# Changing a nanobody against a Methanoperedenaceae cytoplasmic protein

The target is a cytoplasmic protein from Candidatus Methanoperedenaceae, or possibly one domain of it: MPVLKDIKQTIPELKPLLENDKVRLLDFKLQPGKKTAQHSHPDTAVYALNDQKLRFILPDDETKVVELKLGQAIWINAETHVVENIGKTEARGVVIELKK

The starting nanobody, numbered sequentially along its chain rather than by an antibody scheme, is: QVQLQESGGGLVQPGGSLRLSCSASGSTLTPNLMGWYRQALGKQRELVANIKIDGTIDYIDSVKGRFTISRDNAKNMVYLQMNSLKPEDTAVYFCNAYIPIPGQPNISKEYWGQGTQVTVSS

Predicted structure:
């Protein structure tokens, strides 16, 4: 597994697809009812490959819910979080992390 | 600070009715989704009913026809009218609300109340 050059930890739910000096693309896969480890992202765009509902759990116990339909994209400002799949099916997406 | 406060729980006989209320105080924005979950002793928390700001409603099958969810968007209130109550409806009922984050249309902050006990027994 390649060593990531940003402050990001490698987690199994995020697999590198492409990286250059501008961006890192990651394949996101998370089974229903499962949580990732706590991890950090820079500013990030996310493209949904299916309908999904996720809970982001932040270090101060704030929670956010993200609901996406197939083909929707969202922007997420840099943050540290745990991601939980609160939907009924595997969540799939592409995560595009921006470099400085 | 957003706070959710439930009321209306209690003890009721089978076949009886209760009306739960929940207020979401401290928010300048109307929740895009409010709902009720319940947790029976020894079980996982489960959805009972949700209602979106546009009035779209979802219920679990076991309460359809018996429970009615409604909301007052101006007051940030959600209600659950529970009729024809059964012992299996016994649980702590939790209100939740999803409040939009400006500039992030698919992301909402999730808030939970502390719960109100509903007990259905003879």
């Amino acid at each position: 597994m390649p060593v990531l050059k940003d402050i990001k930890q490698t987690i199994p739910e995020l697999k590198p697809l492409l990286e250059n000096d501008k961006v890192r693309l990651l394949d996101f896969k998370l089974q229903p009812g499962k949580k990732t480890a706590q991890h950090s992202h820079p500013d990030t765009a996310v493209y949904a490959l299916n309908d999904q509902k996720l809970r982001f759990i932040l270090p101060d116990d704030e929670t956010k819910v993200v609901e996406l339909k197939l083909g929707q994209a969202i922007w997420i400002n840099a943050e540290t979080h745990v991601v939980e799949n609160i939907g009924k099916t595997e969540a799939r997406g592409v995560v595009i992390e921006l470099k400085k | 600070q957003v706070q959710l406060q439930e009321s209306g729980g209690g003890l009721v006989q089978p076949g009886g009715s209760l009306r739960l209320s929940c207020s979401a105080s401290g928010s300048t924005l109307t929740p895009n989704l409010m709902g009720w979950y319940r947790q029976a002793l020894g079980k996982q928390r489960e959805l009972v009913a949700n209602i979106k700001i546009d009035g779209t409603i979802d219920y679990i099958d076991s309460v359809k026809g018996r429970f009615t969810i409604s909301r007052d968007n101006a007051k940030n209130m959600v209600y659950l009218q529970m009729n024809s109550l059964k012992p299996e409806d016994t649980a702590v009922y939790f209100c939740n609300a999803y409040i939009p984050i400006p500039g992030q249309p698919n992301i909402s902050k999730e808030y939970w109340g502390q719960g109100t006990q509903v007990t259905v027994s003879s």

All structures and binding changes described here are computed predictions, not experimental observations.

Variant 1. The changes K109R and E110L fall in the nanobody's CDR3. K109 forms a salt bridge with target E62, while E110 forms one with target R55, hydrogen bonds to T63 and lies against V65. The variant scores far below the parent sequence, with no reliable binding pose. Arginine keeps the charge at 109, so the likelier cause is leucine, which cannot pair with target R55.

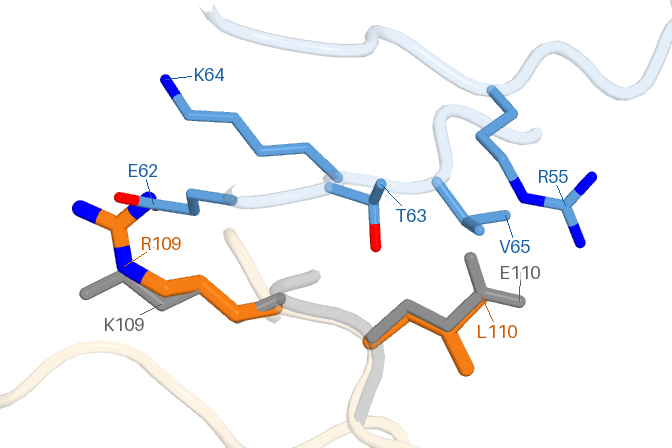
K109R and E110L, overlaid on the parent's pose near target R55, E62 and T63, with old side chains gray, new ones orange and target residues blue. The close-ups each come from a single predicted structure, whose polar contacts are dashed; the text goes by what most predictions agree on, which may be fewer bonds.

Variant 2. Y98F and I107L alter two CDR3 residues: Y98 rests on target V65, and I107 on target K64 and V66. Predicted affinity falls sharply, and the model cannot place the nanobody with confidence. Although both changes look conservative, losing a hydroxyl or moving a side-chain branch may be enough to spoil the fit.

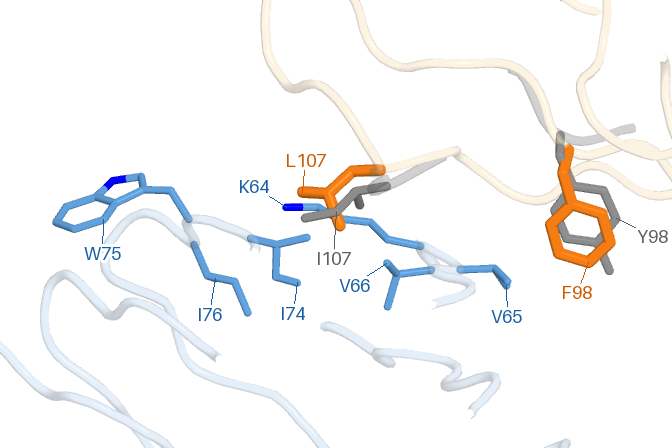
Y98F and I107L with target K64, V65 and V66.

Variant 3. S108G is paired with K109R. S108 hydrogen bonds to target V65, backbone to backbone, and K109 pairs with target E62. This variant ranks lower, and its pose is uncertain. Glycine can make the same backbone bond, but its flexibility may loosen a segment that needs to lie along a target strand.

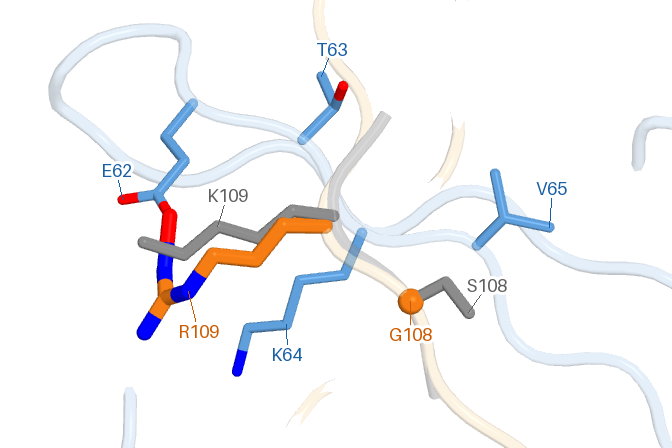
S108G and K109R with target E62 through V65.

Variant 4. I101Y, I107R and S108V all lie in CDR3, where I101 touches target K64, I107 touches K64 and V66, and S108 bonds to the V65 backbone. The combination is predicted to be strongly deleterious, and no dependable pose emerges. One plausible cause is that R107 brings a positive charge to a nonpolar contact beside target K64.

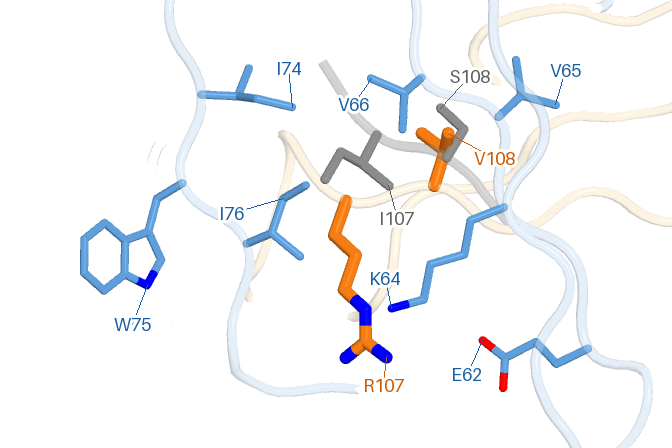
I107R and S108V, overlaid on the parent's pose near target K64, V65 and V66.

Variant 5. The changes are Q104R, S108Y and K109N. Q104 in CDR3 has no lasting target contact, S108 bonds to the backbone of target V65, and K109 pairs with target E62. Predicted affinity rises, and this becomes the parent sequence. R104 hydrogen bonds to the backbone of target W75, Y108 keeps the V65 bond, and N109 gives up the salt bridge, only grazing target T63 and K64. Elsewhere, binder Y98 gains a hydrogen bond and packing with target K53, while binder N106 loses contact with target I74. No single change can take the credit, but the E62 salt bridge appears dispensable.

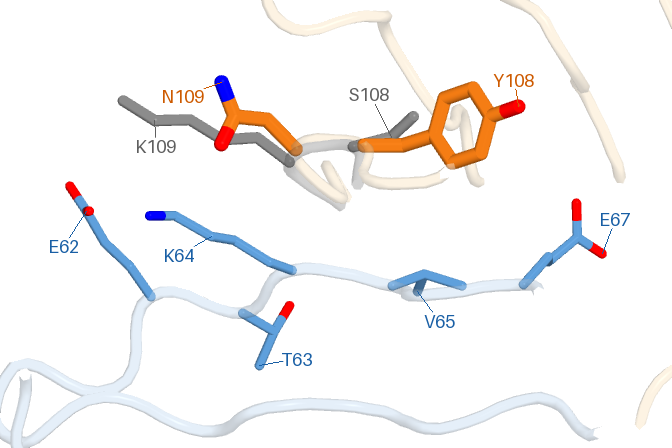
S108Y and K109N with target E62, T63, K64 and V65.

Variant 6. N32T in CDR1 joins Y98L and E110K. N32 makes no consistent contact, Y98 engages target K53 and V65, and E110 pairs with target R55. The variant ranks far lower, without a trustworthy pose. Lysine at 110 would turn attraction to R55 into repulsion, and leucine at 98 cannot hydrogen bond to K53.

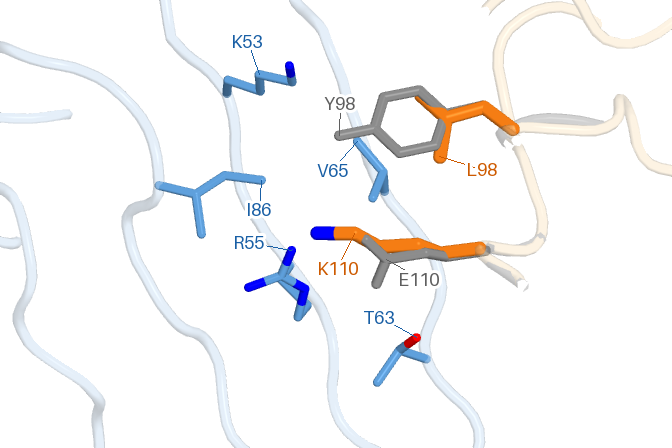
Y98L and E110K, overlaid on the parent's pose near target K53, R55 and V65.

Variant 7. I107R and E110D replace the isoleucine on target K64 and V66 and the glutamate that holds target R55 and T63. Predicted affinity is much lower, and the binding pose is unresolved. Aspartate keeps the charge but may be too short to reach both partners. R107 could equally be responsible.

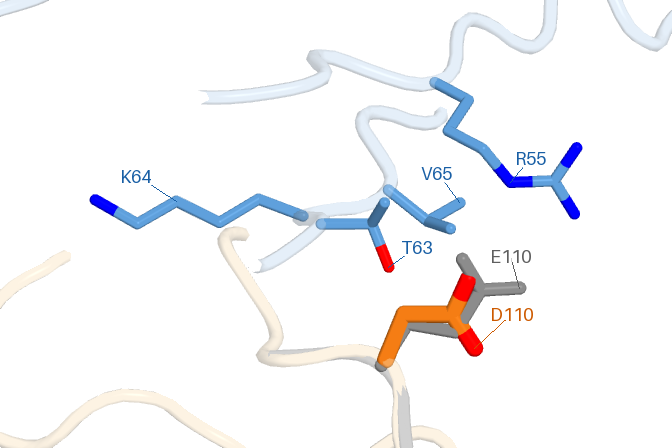
E110D, overlaid on the parent's pose near target R55, T63 and V65.

Variant 8. Y98G, R104L and Y108Q affect residues that hydrogen bond to target K53, the W75 backbone and the V65 backbone, respectively. The result scores well below the parent sequence and has no convincing pose. Glycine leaves nothing to meet K53 or cover V65, and leucine has no polar side chain to offer W75, so several losses may add up.

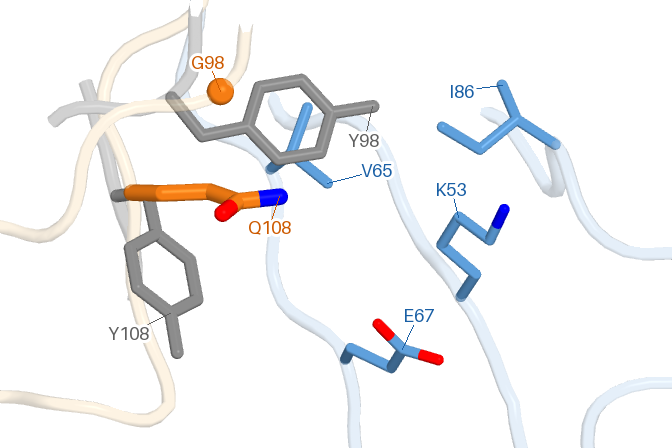
Y98G and Y108Q with target K53, V65 and E67.

Variant 9. R104H and I107L change the residue bonded to the backbone of target W75 and the one resting on target K64 and V66. Predicted affinity falls. H104 keeps the W75 bond, while L107 keeps K64 but trades V66 for target F56. Binder Y98 loses target K53, and binder N106 loses a hydrogen bond to the backbone of target E67. The differently branched leucine may be nudging the loop out of position.

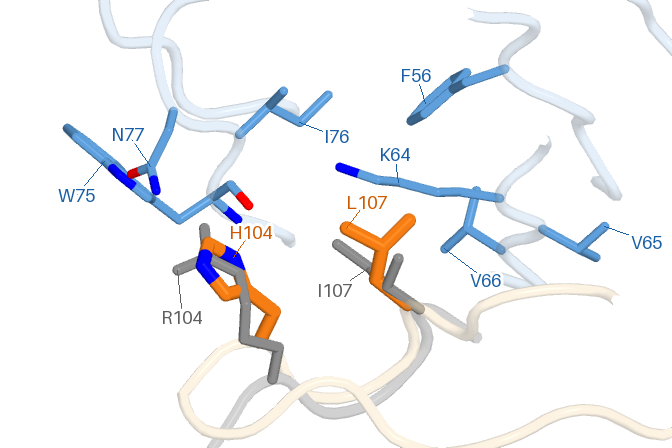
R104H and I107L with target F56, K64, V66 and W75.

Variant 10. R104F and Y108F put phenylalanine at two positions that bond to the target backbone, at W75 and V65. The pair is predicted to be deleterious. F108 retains its backbone bond, but F104 lies against W75 without a hydrogen bond, and binder Y98 again loses target K53. Aromatic packing seems not to make up for these polar contacts.

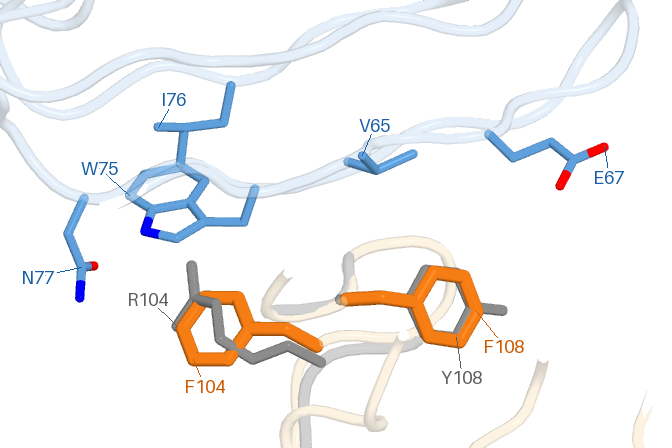
R104F and Y108F with target V65 and W75.

Variant 11. Y98I and E110R replace the partners of target K53 and R55. The variant ranks far below the parent sequence, and the model settles on no pose. Isoleucine cannot hydrogen bond to K53, and arginine facing R55 probably adds repulsion.

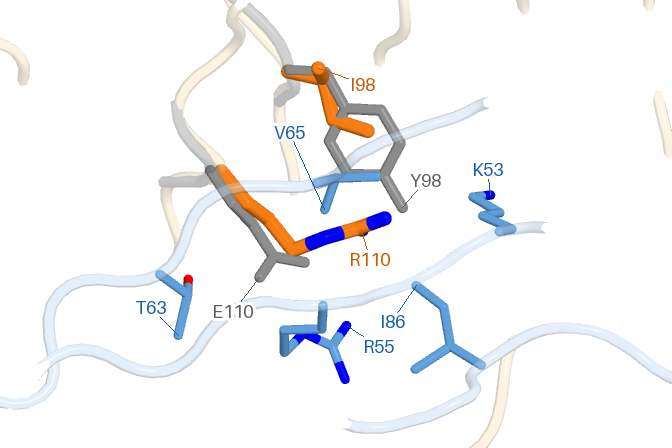
Y98I and E110R, overlaid on the parent's pose near target K53, R55 and V65.

Variant 12. The single change K52S shortens a CDR2 lysine that only brushes target E67. Predicted affinity falls steeply, and the pose becomes unreliable. So faint a contact does not explain the loss, though longer-range charge effects may contribute.

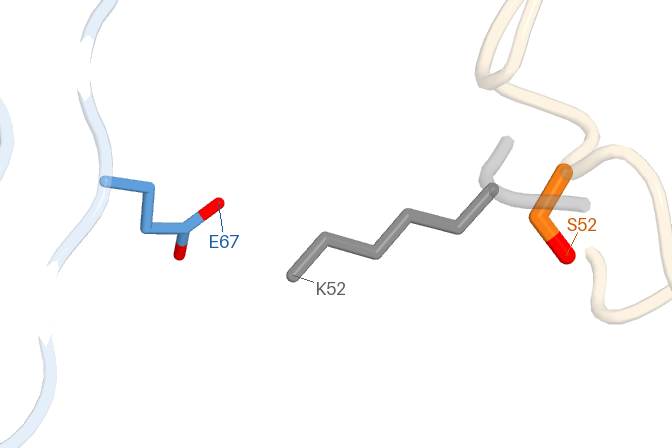
K52S with target E67.

Variant 13. Y98D, I107T and Y108D alter residues that contact target K53 and V65, K64 and V66, and the V65 backbone, respectively. Together they score far below the parent sequence, with no credible pose. An acid at 98 could suit K53, but aspartate may be too short, and the other changes remove nonpolar bulk from the loop.

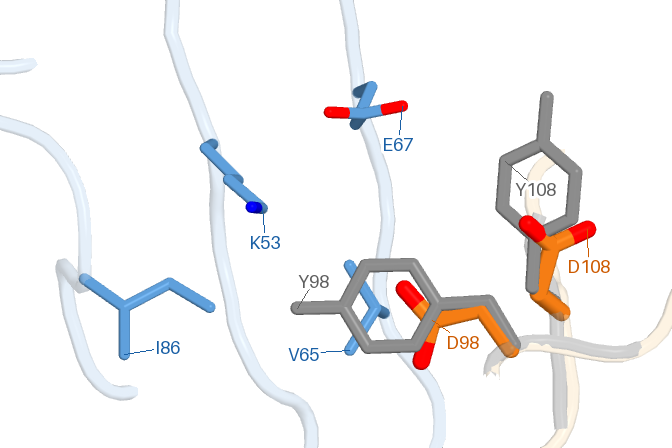
Y98D and Y108D, overlaid on the parent's pose near target K53, V65 and E67.

Variant 14. K52S is combined with Y98E. K52 lightly touches target E67, and Y98 hydrogen bonds to target K53 and lies against K53 and V65. Predicted affinity is higher, and both changes enter the parent sequence. E98 forms a salt bridge with K53 and still covers V65, despite sitting near the like charge of E67. S52 makes no steady contact, and binder D58 gains a salt bridge with target K88. Since K52S alone is predicted to be strongly deleterious, Y98E makes the difference here, probably by combining a negative charge with sufficient reach.

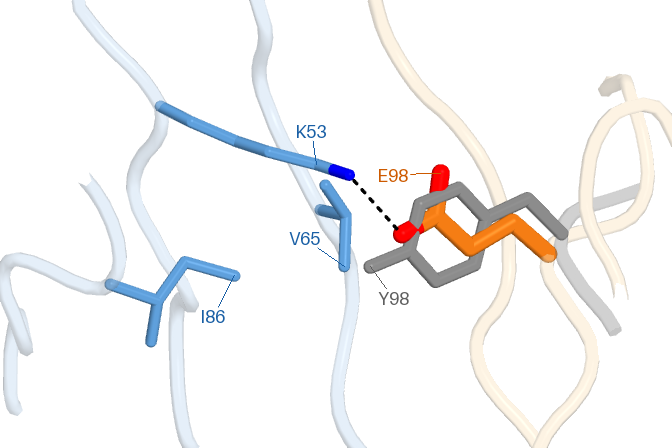
Y98E with target K53, V65 and I86.

Variant 15. I107Y and E110Y replace the isoleucine now touching target K64, V66 and I74 and the glutamate paired with target R55. The variant ranks much lower and cannot be placed reliably. The rings may crowd the target strand, and tyrosine cannot supply the salt bridge.

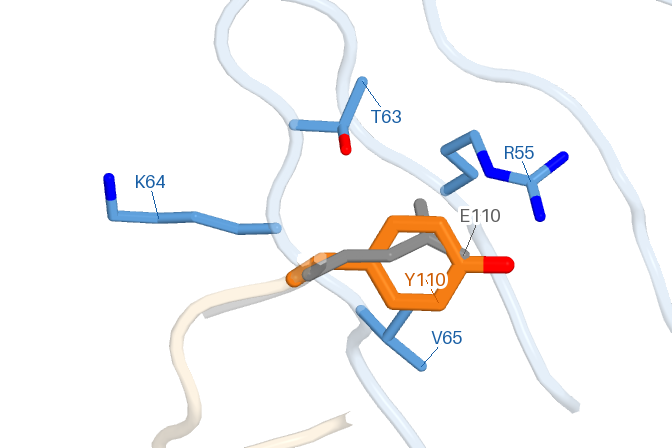
E110Y, overlaid on the parent's pose near target R55, T63 and V65.

Variant 16. The changes are D58N in CDR2, R104S and E110L. D58 and E110 form salt bridges with target K88 and R55, and R104 bonds to the backbone of target W75. Predicted affinity drops far below that of the parent sequence, leaving no clear pose. Removing both acids is a likely cause, and serine may not reach W75.

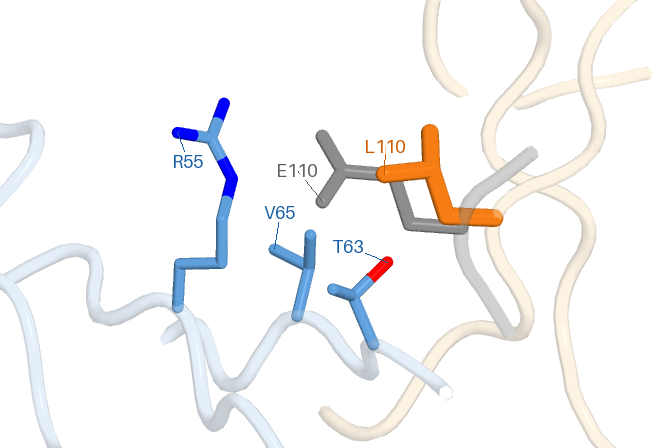
E110L with target R55, T63 and V65.

Variant 17. L33V shortens a CDR1 residue that makes only glancing contact with target K53. The change is predicted to be beneficial and joins the parent sequence. V33 also just grazes K53, but two framework residues gain contacts: Y37 hydrogen bonds to target R55, and W112 lies against R55 and hydrogen bonds to target T63. The effect seems indirect, with the smaller side chain perhaps letting the framework settle closer.

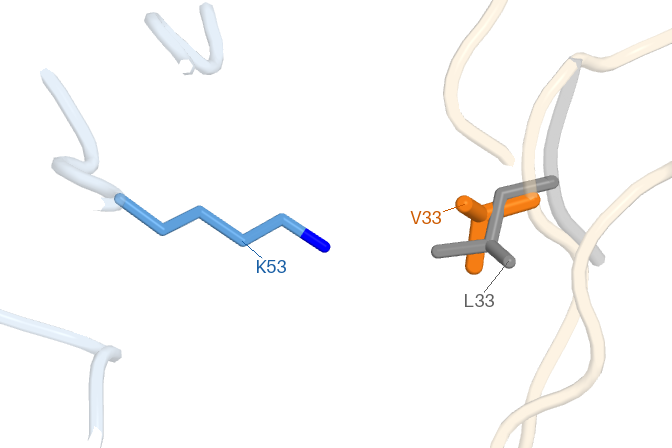
L33V with target K53.

Variant 18. I101L and I107T alter one isoleucine that skims target K64 and another that rests on target K64 and V66. The variant scores far below the parent sequence. L101 packs against K64 and T107 keeps both neighbors, yet the pose shifts and binder W112 loses target R55 and T63. Threonine is smaller and more polar than isoleucine and may seat the loop less well, though I101L could contribute.

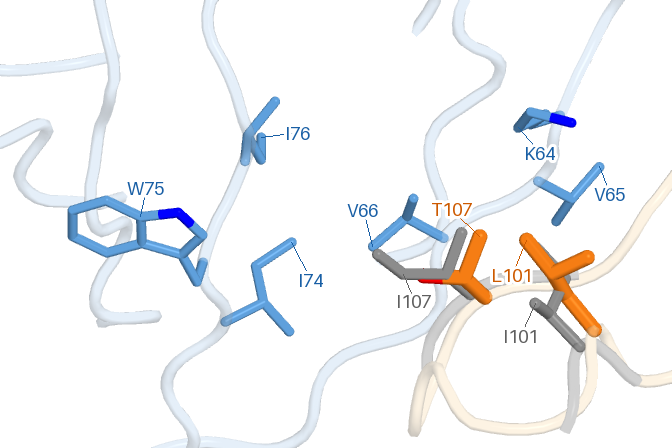
I101L and I107T with target K64, V66 and I74.

Variant 19. Y108K and E110L replace the tyrosine that bonds to and lies against target V65 and the glutamate holding target R55 and T63. Predicted affinity is far lower, with no well-defined pose. The R55 salt bridge is again impossible, and the added positive charge may be unwelcome near the target's basic residues.

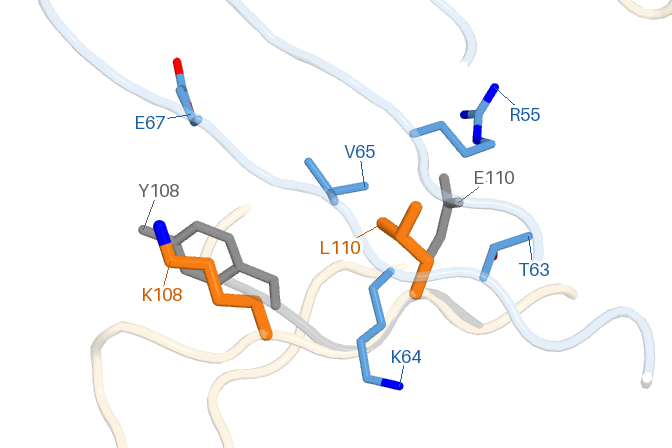
Y108K and E110L, overlaid on the parent's pose near target R55, T63 and V65.

The best design is variant 17, which carries L33V, K52S, Y98E, Q104R, S108Y and K109N. Its modelled interface is confident, and its predicted affinity is far higher than that of the starting nanobody.

Its sequence is: QVQLQESGGGLVQPGGSLRLSCSASGSTLTPNVMGWYRQALGKQRELVANISIDGTIDYIDSVKGRFTISRDNAKNMVYLQMNSLKPEDTAVYFCNAEIPIPGRPNIYNEYWGQGTQVTVSS

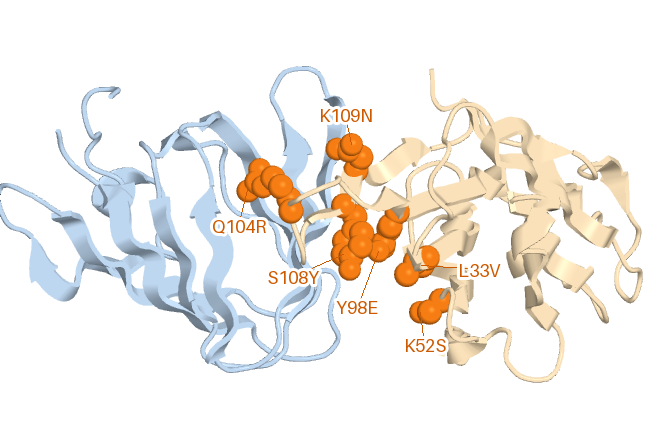
The final complex, with the target pale blue, the nanobody pale orange and side chains that differ from the start as orange spheres.

The predictions favor a CDR3 that runs along the target strand from T63 to E67, held by backbone hydrogen bonds from binder N106, Y108 and E110. N106 also contacts target L68 and Q72. Around this core, they favor acids facing the target's basic residues: glutamate at 110 for R55, glutamate at 98 for K53, and aspartate at 58 for K88. Isoleucine at 107 suits target K64 and V66, arginine at 104 reaches the W75 backbone, and tyrosine at 108 covers V65. Valine at 33 appears to let framework Y37 and W112 gather around target R55, while the salt bridge from 109 to target E62 can be given up.

The predictions argue against positive or nonpolar residues at 110, nonpolar residues at 98 and 104, and glycine at 108. Every variant that replaces E110 or I107 ranks lower, even with aspartate or leucine, although each carries other changes too. They also caution against judging a change in isolation: K52S alone is predicted to be strongly deleterious, yet alongside Y98E it belongs to the best design.